# A minibinder for the DUF465 domain-containing protein of an Alphaproteobacteria bacterium

Target sequence: MNAEREHKHLAQTDRHIAELKKDIARQWQIIEELSMGGQPLHEAISMLRLLKDHLRIMERHRQSILDELRSDRA

Starting binder sequence: MSEKERKRLLALLRRLIIMSASLFKELAEQEGGEQSDFDIDEVDVFVEDVERVKTPKELLSKFKKFFPKIYKKFGVSSDFIDEIFDLFDKVE

This is the structural model for those sequences.
Amino acid sequence: MNAEREHKHLAQTDRHIAELKKDIARQWQIIEELSMGGQPLHEAISMLRLLKDHLRIMERHRQSILDELRSDRA
Amino acid sequence: MSEKERKRLLALLRRLIIMSASLFKELAEQEGGEQSDFDIDEVDVFVEDVERVKTPKELLSKFKKFFPKIYKKFGVSSDFIDEIFDLFDKVE
Repeated sequence: MNAEREHKHLAQTDRHIAELKKDIARQWQIIEELSMGGQPLHEAISMLRLLKDHLRIMERHRQSILDELRSDRA
Repeated sequence: MSEKERKRLLALLRRLIIMSASLFKELAEQEGGEQSDFDIDEVDVFVEDVERVKTPKELLSKFKKFFPKIYKKFGVSSDFIDEIFDLFDKVE
């Protein structure tokens, strides 16, 4: 199979993972601020859960790309 | 919630949907050929539509039609999709 394409996909996936990690870190900060102010947390926690689930999906996809590179399929 | 927070949440939801479309395109490219579950042209159209759509309701409609296949492949339950819809409804 085309290893150049798989390396391109790996780079794109790593960029998305980095963005999600930054978003998650910021989301935790917002939740902390809301909690300290005694404000409702429901929407902020829901967004955090969505971000974490998407990160898990991207990390699983990243592993799939690495597995394809290892198998070196034609 | 504040207008600033609402706009931020909408921007994050848009980014998640765009990342999901990128993932869907990568999966379609990996499968390739006539046996693919995915149509690459349809994916490209969806990505362009997401960037043009400004209302939460229209964005949700497109997401609901398009991404269950991606989330099904990765074992993500319908609860994840329901949570996205619930959050959009509250942010709108």

The site is a helical surface. The target's Met47, Leu50, Leu51 and Ile57 form a greasy strip, bordered by Asp23, Arg49, Asp53 and several histidines. Binder helix 1 runs along the site, with helices 3 and 4 beside it.

Every structure and outcome here comes from a prediction model, and no binding was measured. Each design makes one swap in the incumbent, the best binder so far.

## Helix 4, its loop and the greasy strip

Ser77Pro is level with the incumbent, the starting binder, by the score. Neither residue holds a target contact from this loop. The binder's Tyr71 gains contacts with the target's Leu50 and His54, to no apparent benefit, and serine stays.

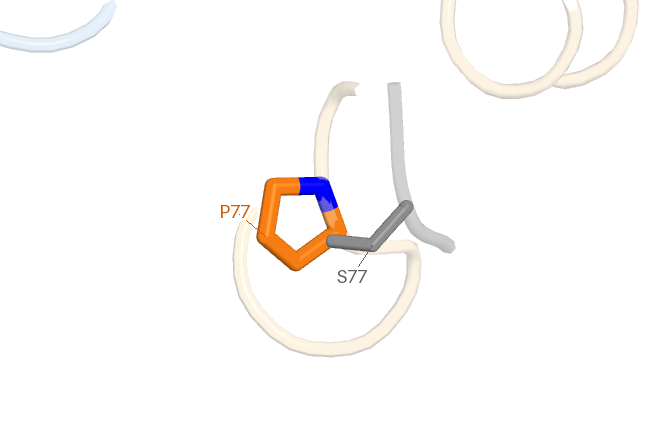
Ser77Pro, with the old side chain gray and the new one orange; target residues, blue in other close-ups, are too distant to appear. Here and below, any dashes link polar atoms that lie close in one sampled model; only those that persist from model to model count as bonds in the text.

Glu83Asp is inferior by the score. In helix 4, glutamate forms a salt bridge with the target's Arg49, despite lying near its Asp53. Aspartate only touches target Leu50, so the charge is probably left one methylene short of its partner.

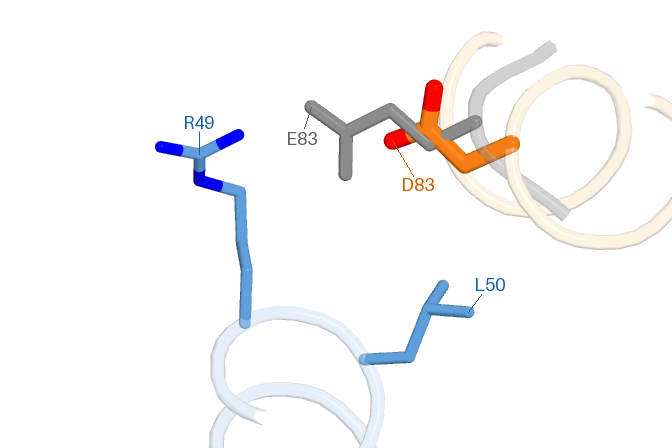
Glu83Asp with target Arg49 and Leu50.

Phe80Glu is expected to reduce affinity. The ring, also in helix 4, rests against the target's Leu50 and Asp53. Glutamate gives up that packing and sets a negative charge beside Asp53, and both effects plausibly count against it.

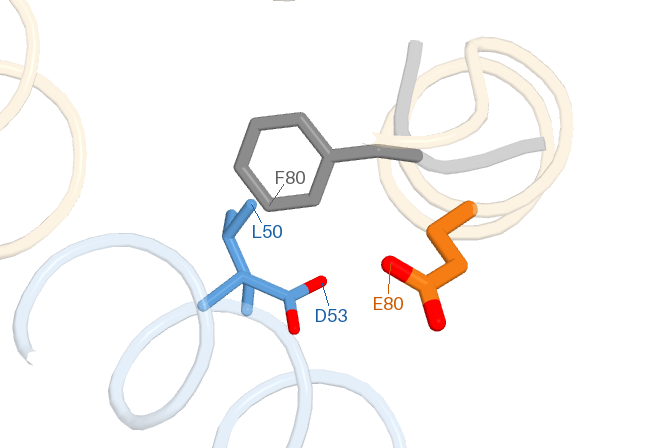
Phe80Glu with target Leu50 and Asp53.

Leu13Ile leaves predicted affinity about unchanged. This helix 1 leucine lies against the target's Met47, which isoleucine only grazes. The position seems to tolerate a looser fit, but leucine is retained.

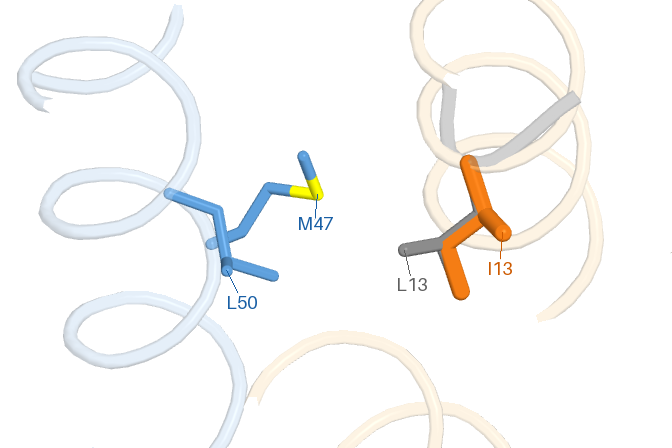
Leu13Ile with target Met47 and Leu50.

## Around the target's histidines

Glu29Arg is far inferior to the incumbent by the score. Near the end of helix 1, glutamate hydrogen-bonds to the target's His9. Arginine loses that bond and brings a positive charge close to target Arg5. The binder's Glu26 picks up a bond to His9 but drops its bond to target Thr13.

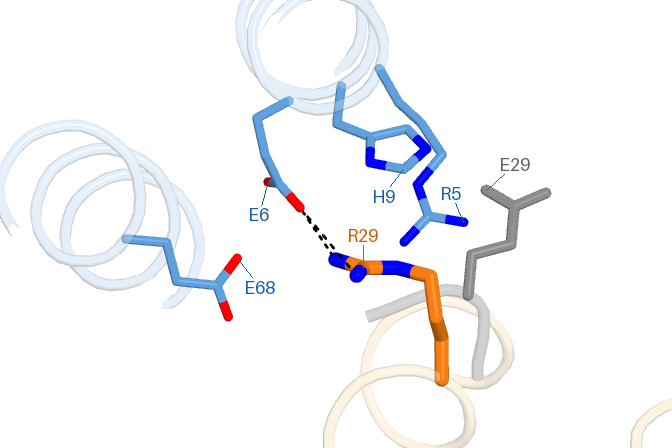
Glu29Arg with target Arg5, Glu6, His9 and Glu68.

Phe74Gln is expected to reduce affinity sharply. From helix 3, phenylalanine covers the target's Ile57, Arg60 and His61, and its backbone hydrogen-bonds to Arg60. Glutamine retains only Ile57, suggesting that a flexible amide is a poor substitute for the broad ring.

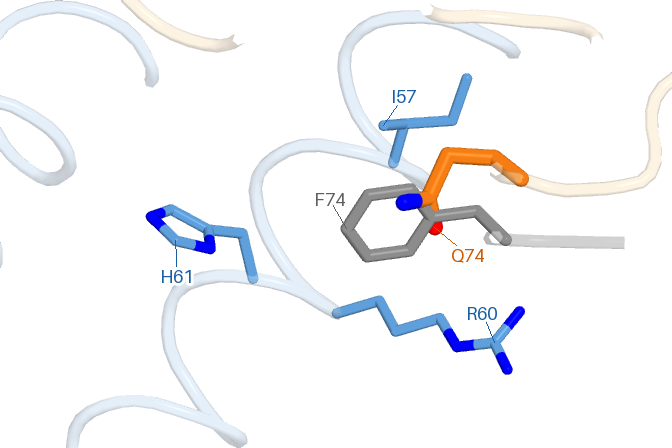
Phe74Gln with target Ile57, Arg60 and His61.

With Leu23Asn, the design is greatly inferior by the score. Leucine packs from helix 1 onto the target's His61. The asparagine design yields no reliable binding arrangement, so its contacts cannot be read, although the loss of nonpolar packing is a reasonable suspect.

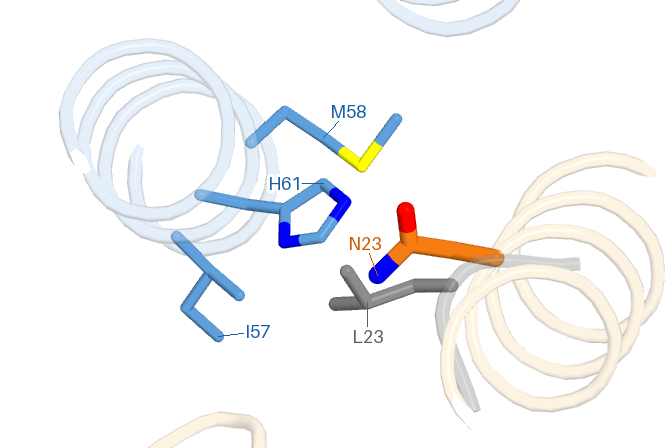
Leu23Asn with target Ile57, Met58 and His61.

Lys90His is expected to reduce affinity. At the end of helix 4, lysine lies against the target's His42 and hydrogen-bonds to it. Histidine, perhaps too short, finds no lasting partner, and the binder's Met1 and Leu9 also let go of target Glu43 and Met47.

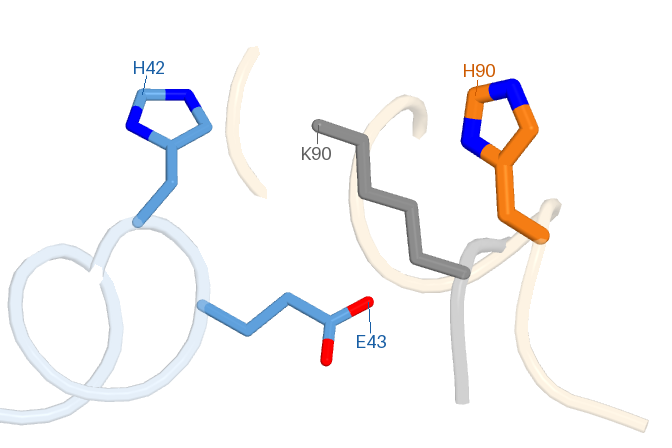
Lys90His with target His42 and Glu43.

Glu29Ser brings a large drop in expected affinity. Serine makes no persistent contact, so the bond to target His9 disappears, as does the one from binder Glu26 to target Thr13. Since serine is neutral, charge repulsion is unlikely to be the whole explanation for the arginine result.

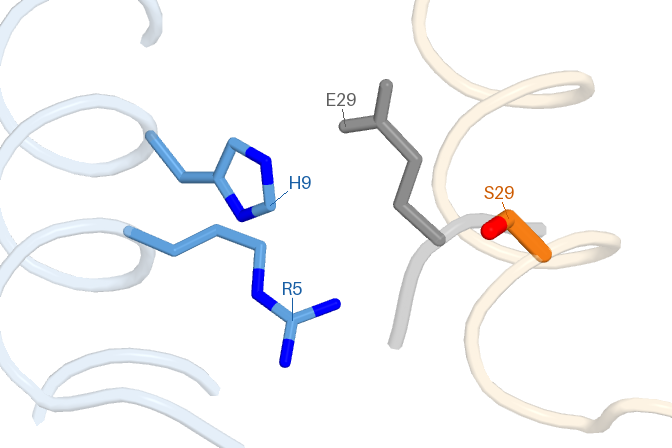
Glu29Ser with target Arg5 and His9.

By the score, Tyr71His is inferior. The helix 3 tyrosine leans on the target's Ile57, while the smaller, more polar ring scarcely reaches it. Reduced packing may explain the decline, along with a lost bond from binder Ser22 to target His16.

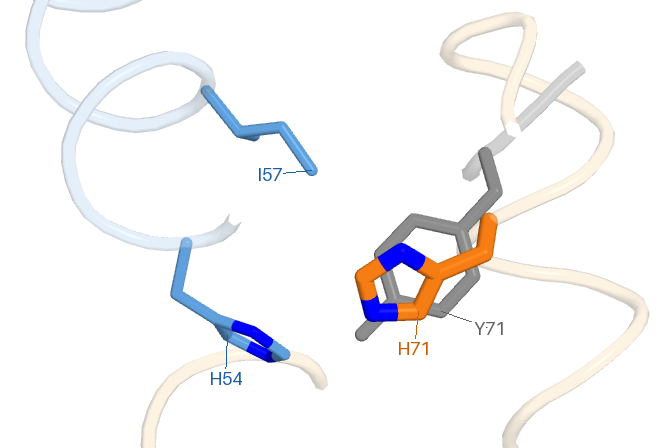
Tyr71His with target His54 and Ile57.

Glu26Lys is expected to reduce affinity substantially. This helix 1 glutamate hydrogen-bonds to the target's Thr13 and His61 and packs against its His9 and His61. Lysine keeps only the His9 packing, and binder Glu29 loses its own bond to that histidine. The pocket appears to favor a hydrogen-bond acceptor, which charged lysine cannot be.

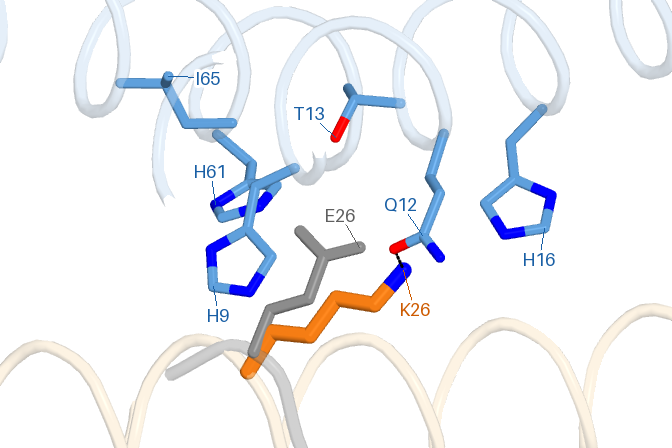
Glu26Lys with target residues including His9, Thr13 and His61.

Glu29Ile is much inferior by the score. Isoleucine has no stable target contact, and again the bonds to target His9 and Thr13 vanish. Positive, small polar and hydrophobic replacements share those losses, which suggests that Glu29 both anchors this end and helps position binder Glu26.

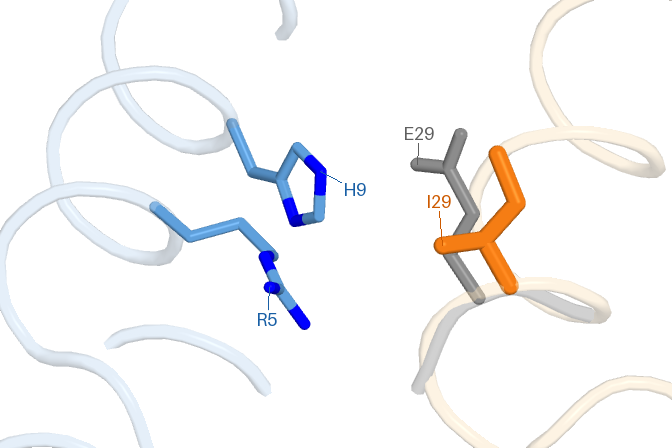
Glu29Ile with target Arg5 and His9.

## Helix 1 and the adjoining face of helix 4

Leu16Gln is expected to enhance affinity and becomes the incumbent. Leucine, midway along helix 1, packs against the target's Leu50, Leu51 and His54. Glutamine preserves all three contacts and adds hydrogen bonds to target Asp23 and His54. It probably suits this boundary because its methylenes cover the greasy side while its amide reaches the polar one. Nearby, binder Phe80 gains packing on target Ile57 as binder Tyr71 loses it.

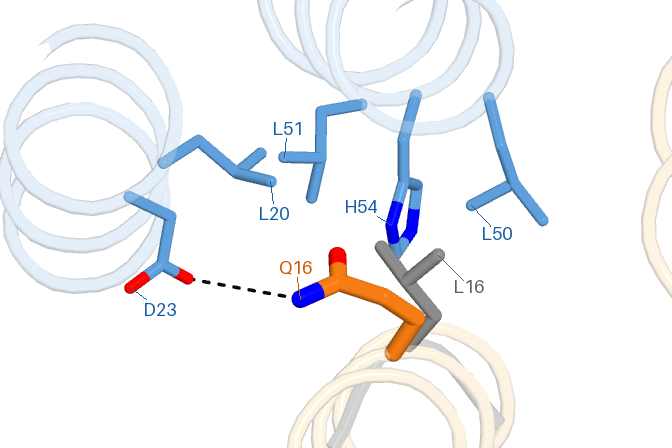
Leu16Gln with target Leu20, Asp23, Leu50, Leu51 and His54.

Gln16Thr is far inferior to this new incumbent by the score. Threonine touches only the target's His54, giving up both hydrogen bonds and the packing on target Leu50 and Leu51. The short, branched side chain seems unable to span the pocket.

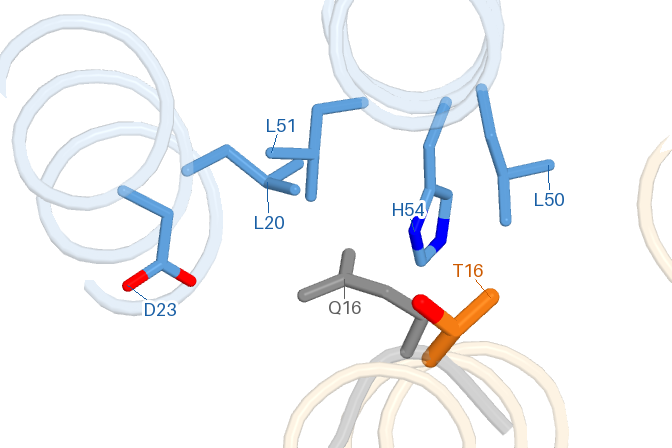
Gln16Thr with target Leu20, Asp23, Leu50, Leu51 and His54.

Glu26Tyr is expected to reduce affinity. In the incumbent, glutamate hydrogen-bonds to the target's Gln12, Thr13 and His61. Tyrosine trades these for a bond to target Glu6 and packing on that residue, His9, His61 and Ile65, while binder Gln16 loses its bond to target Asp23. As with lysine, the lost polar network is the likely cost, and broader packing does not repay it.

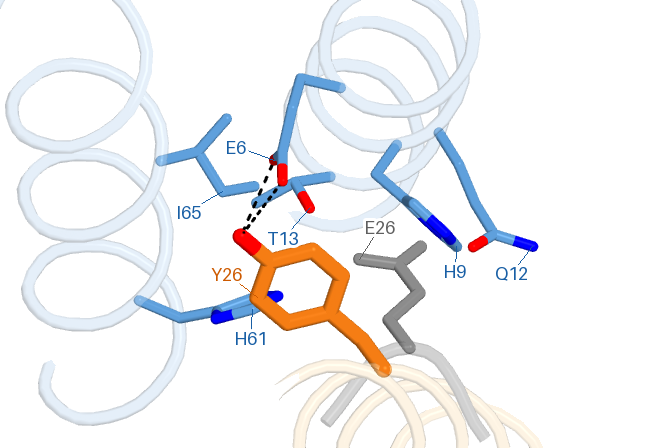
Glu26Tyr with target Glu6, His9, Gln12, Thr13, His61 and Ile65.

For Phe80Asp, a steep fall in affinity is expected. The ring now lies across the target's Leu50, His54 and Ile57. Aspartate abandons all three, forms a salt bridge with target Arg49 and sits near the like charge of target Asp53, and the binder shifts position. Both acids tried here point to a need for nonpolar bulk.

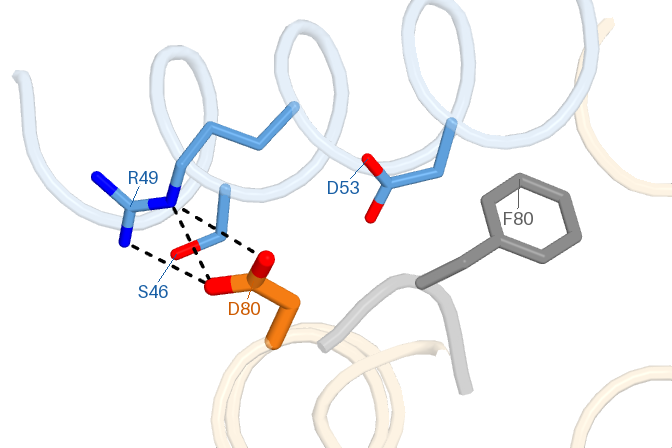
Phe80Asp with target Ser46, Arg49 and Asp53, the old binder overlaid on the new pose.

Gln16Asn is inferior by the score, and by a wide margin. Asparagine still packs on the target's Leu50 and His54 and bonds to the latter, but misses its Asp23 and Leu51. Binder Phe80 also slips off target His54 and Ile57. With the same amide on a shorter stem, this design suggests that reach matters as well as polarity.

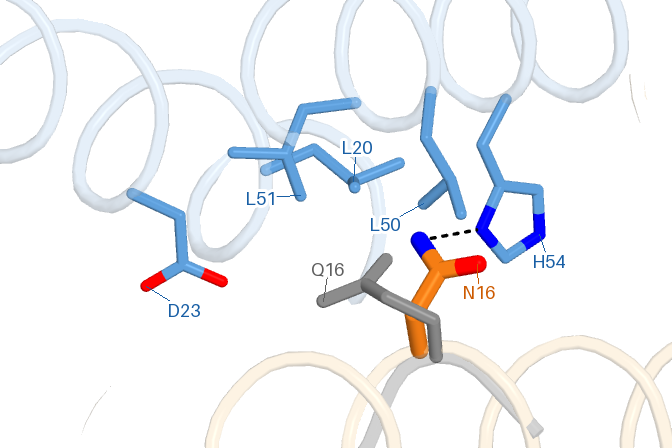
Gln16Asn with target Leu20, Asp23, Leu50, Leu51 and His54.

Leu23Asp is expected to reduce affinity greatly. Aspartate still meets the target's His61 and also touches its Met58, but hydrogen bonds from binder Gln16 to target Asp23 and from binder Glu26 to target Gln12 are lost. Together with asparagine, it implies that a short polar group is costly to bury here.

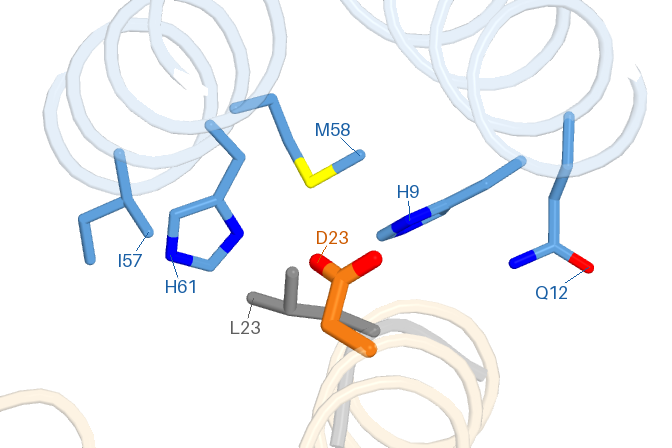
Leu23Asp with target residues including Ile57, Met58 and His61.

Gln30Arg is superior by the score and replaces the incumbent. At the end of helix 1, glutamine hydrogen-bonds to the target's Glu6. Arginine turns that contact into a salt bridge and also bonds to target Ser64. Its length and charge likely let it link the two target helices.

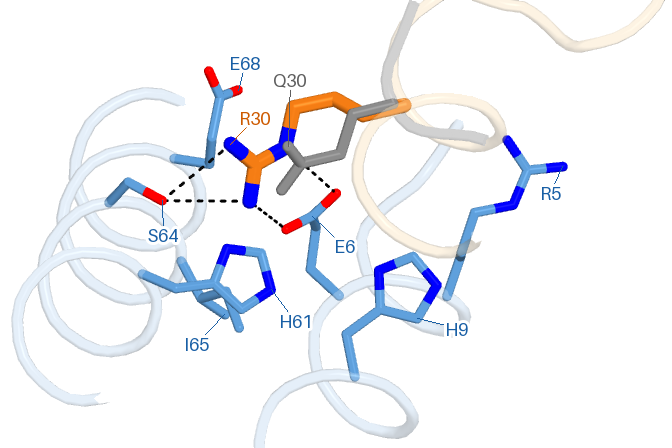
Gln30Arg with target residues including Glu6 and Ser64.

## The whole interface

The best design is Leu16Gln/Gln30Arg. It is far superior to the starting binder by the score, and its interface is predicted with confidence.

Final binder sequence: MSEKERKRLLALLRRQIIMSASLFKELAEREGGEQSDFDIDEVDVFVEDVERVKTPKELLSKFKKFFPKIYKKFGVSSDFIDEIFDLFDKVE

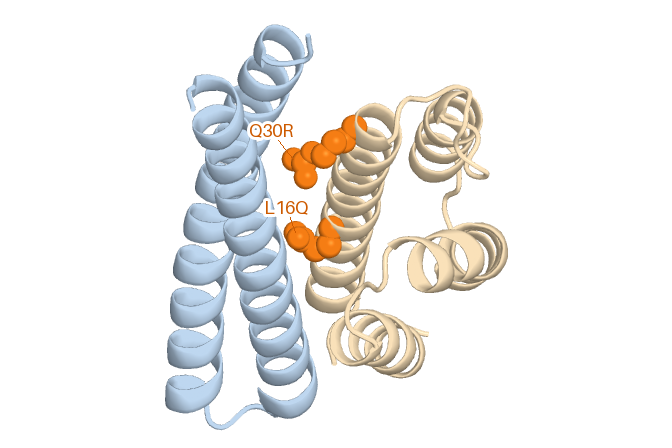
The final complex, with the target pale blue, the binder pale orange and the side chains changed by Leu16Gln/Gln30Arg as orange spheres.

The predictions favor long polar side chains at key points on binder helix 1. Gln16 reaches the target's Asp23 and His54, Glu26 bonds to its Gln12, Thr13 and His61, Glu29 holds its His9, and Arg30 joins its Glu6 and Ser64.

Nonpolar bulk is favored at binder Leu23, against target His61, and at binder Phe80, across target Leu50, His54 and Ile57. On the flank, the longer Glu83 and Lys90 are preferred beside the target's Arg49 and His42. Binder Tyr71 and Phe74 also outperform their replacements in the starting design, although neither shows a steady target contact in the final complex. Binder positions 13 and 77 each tolerate the one swap tried.

The predictions disfavor shortening binder position 16, placing short polar groups at 23, giving up the glutamates at 26 and 29, and putting an acid at 80 beside the target's Asp53.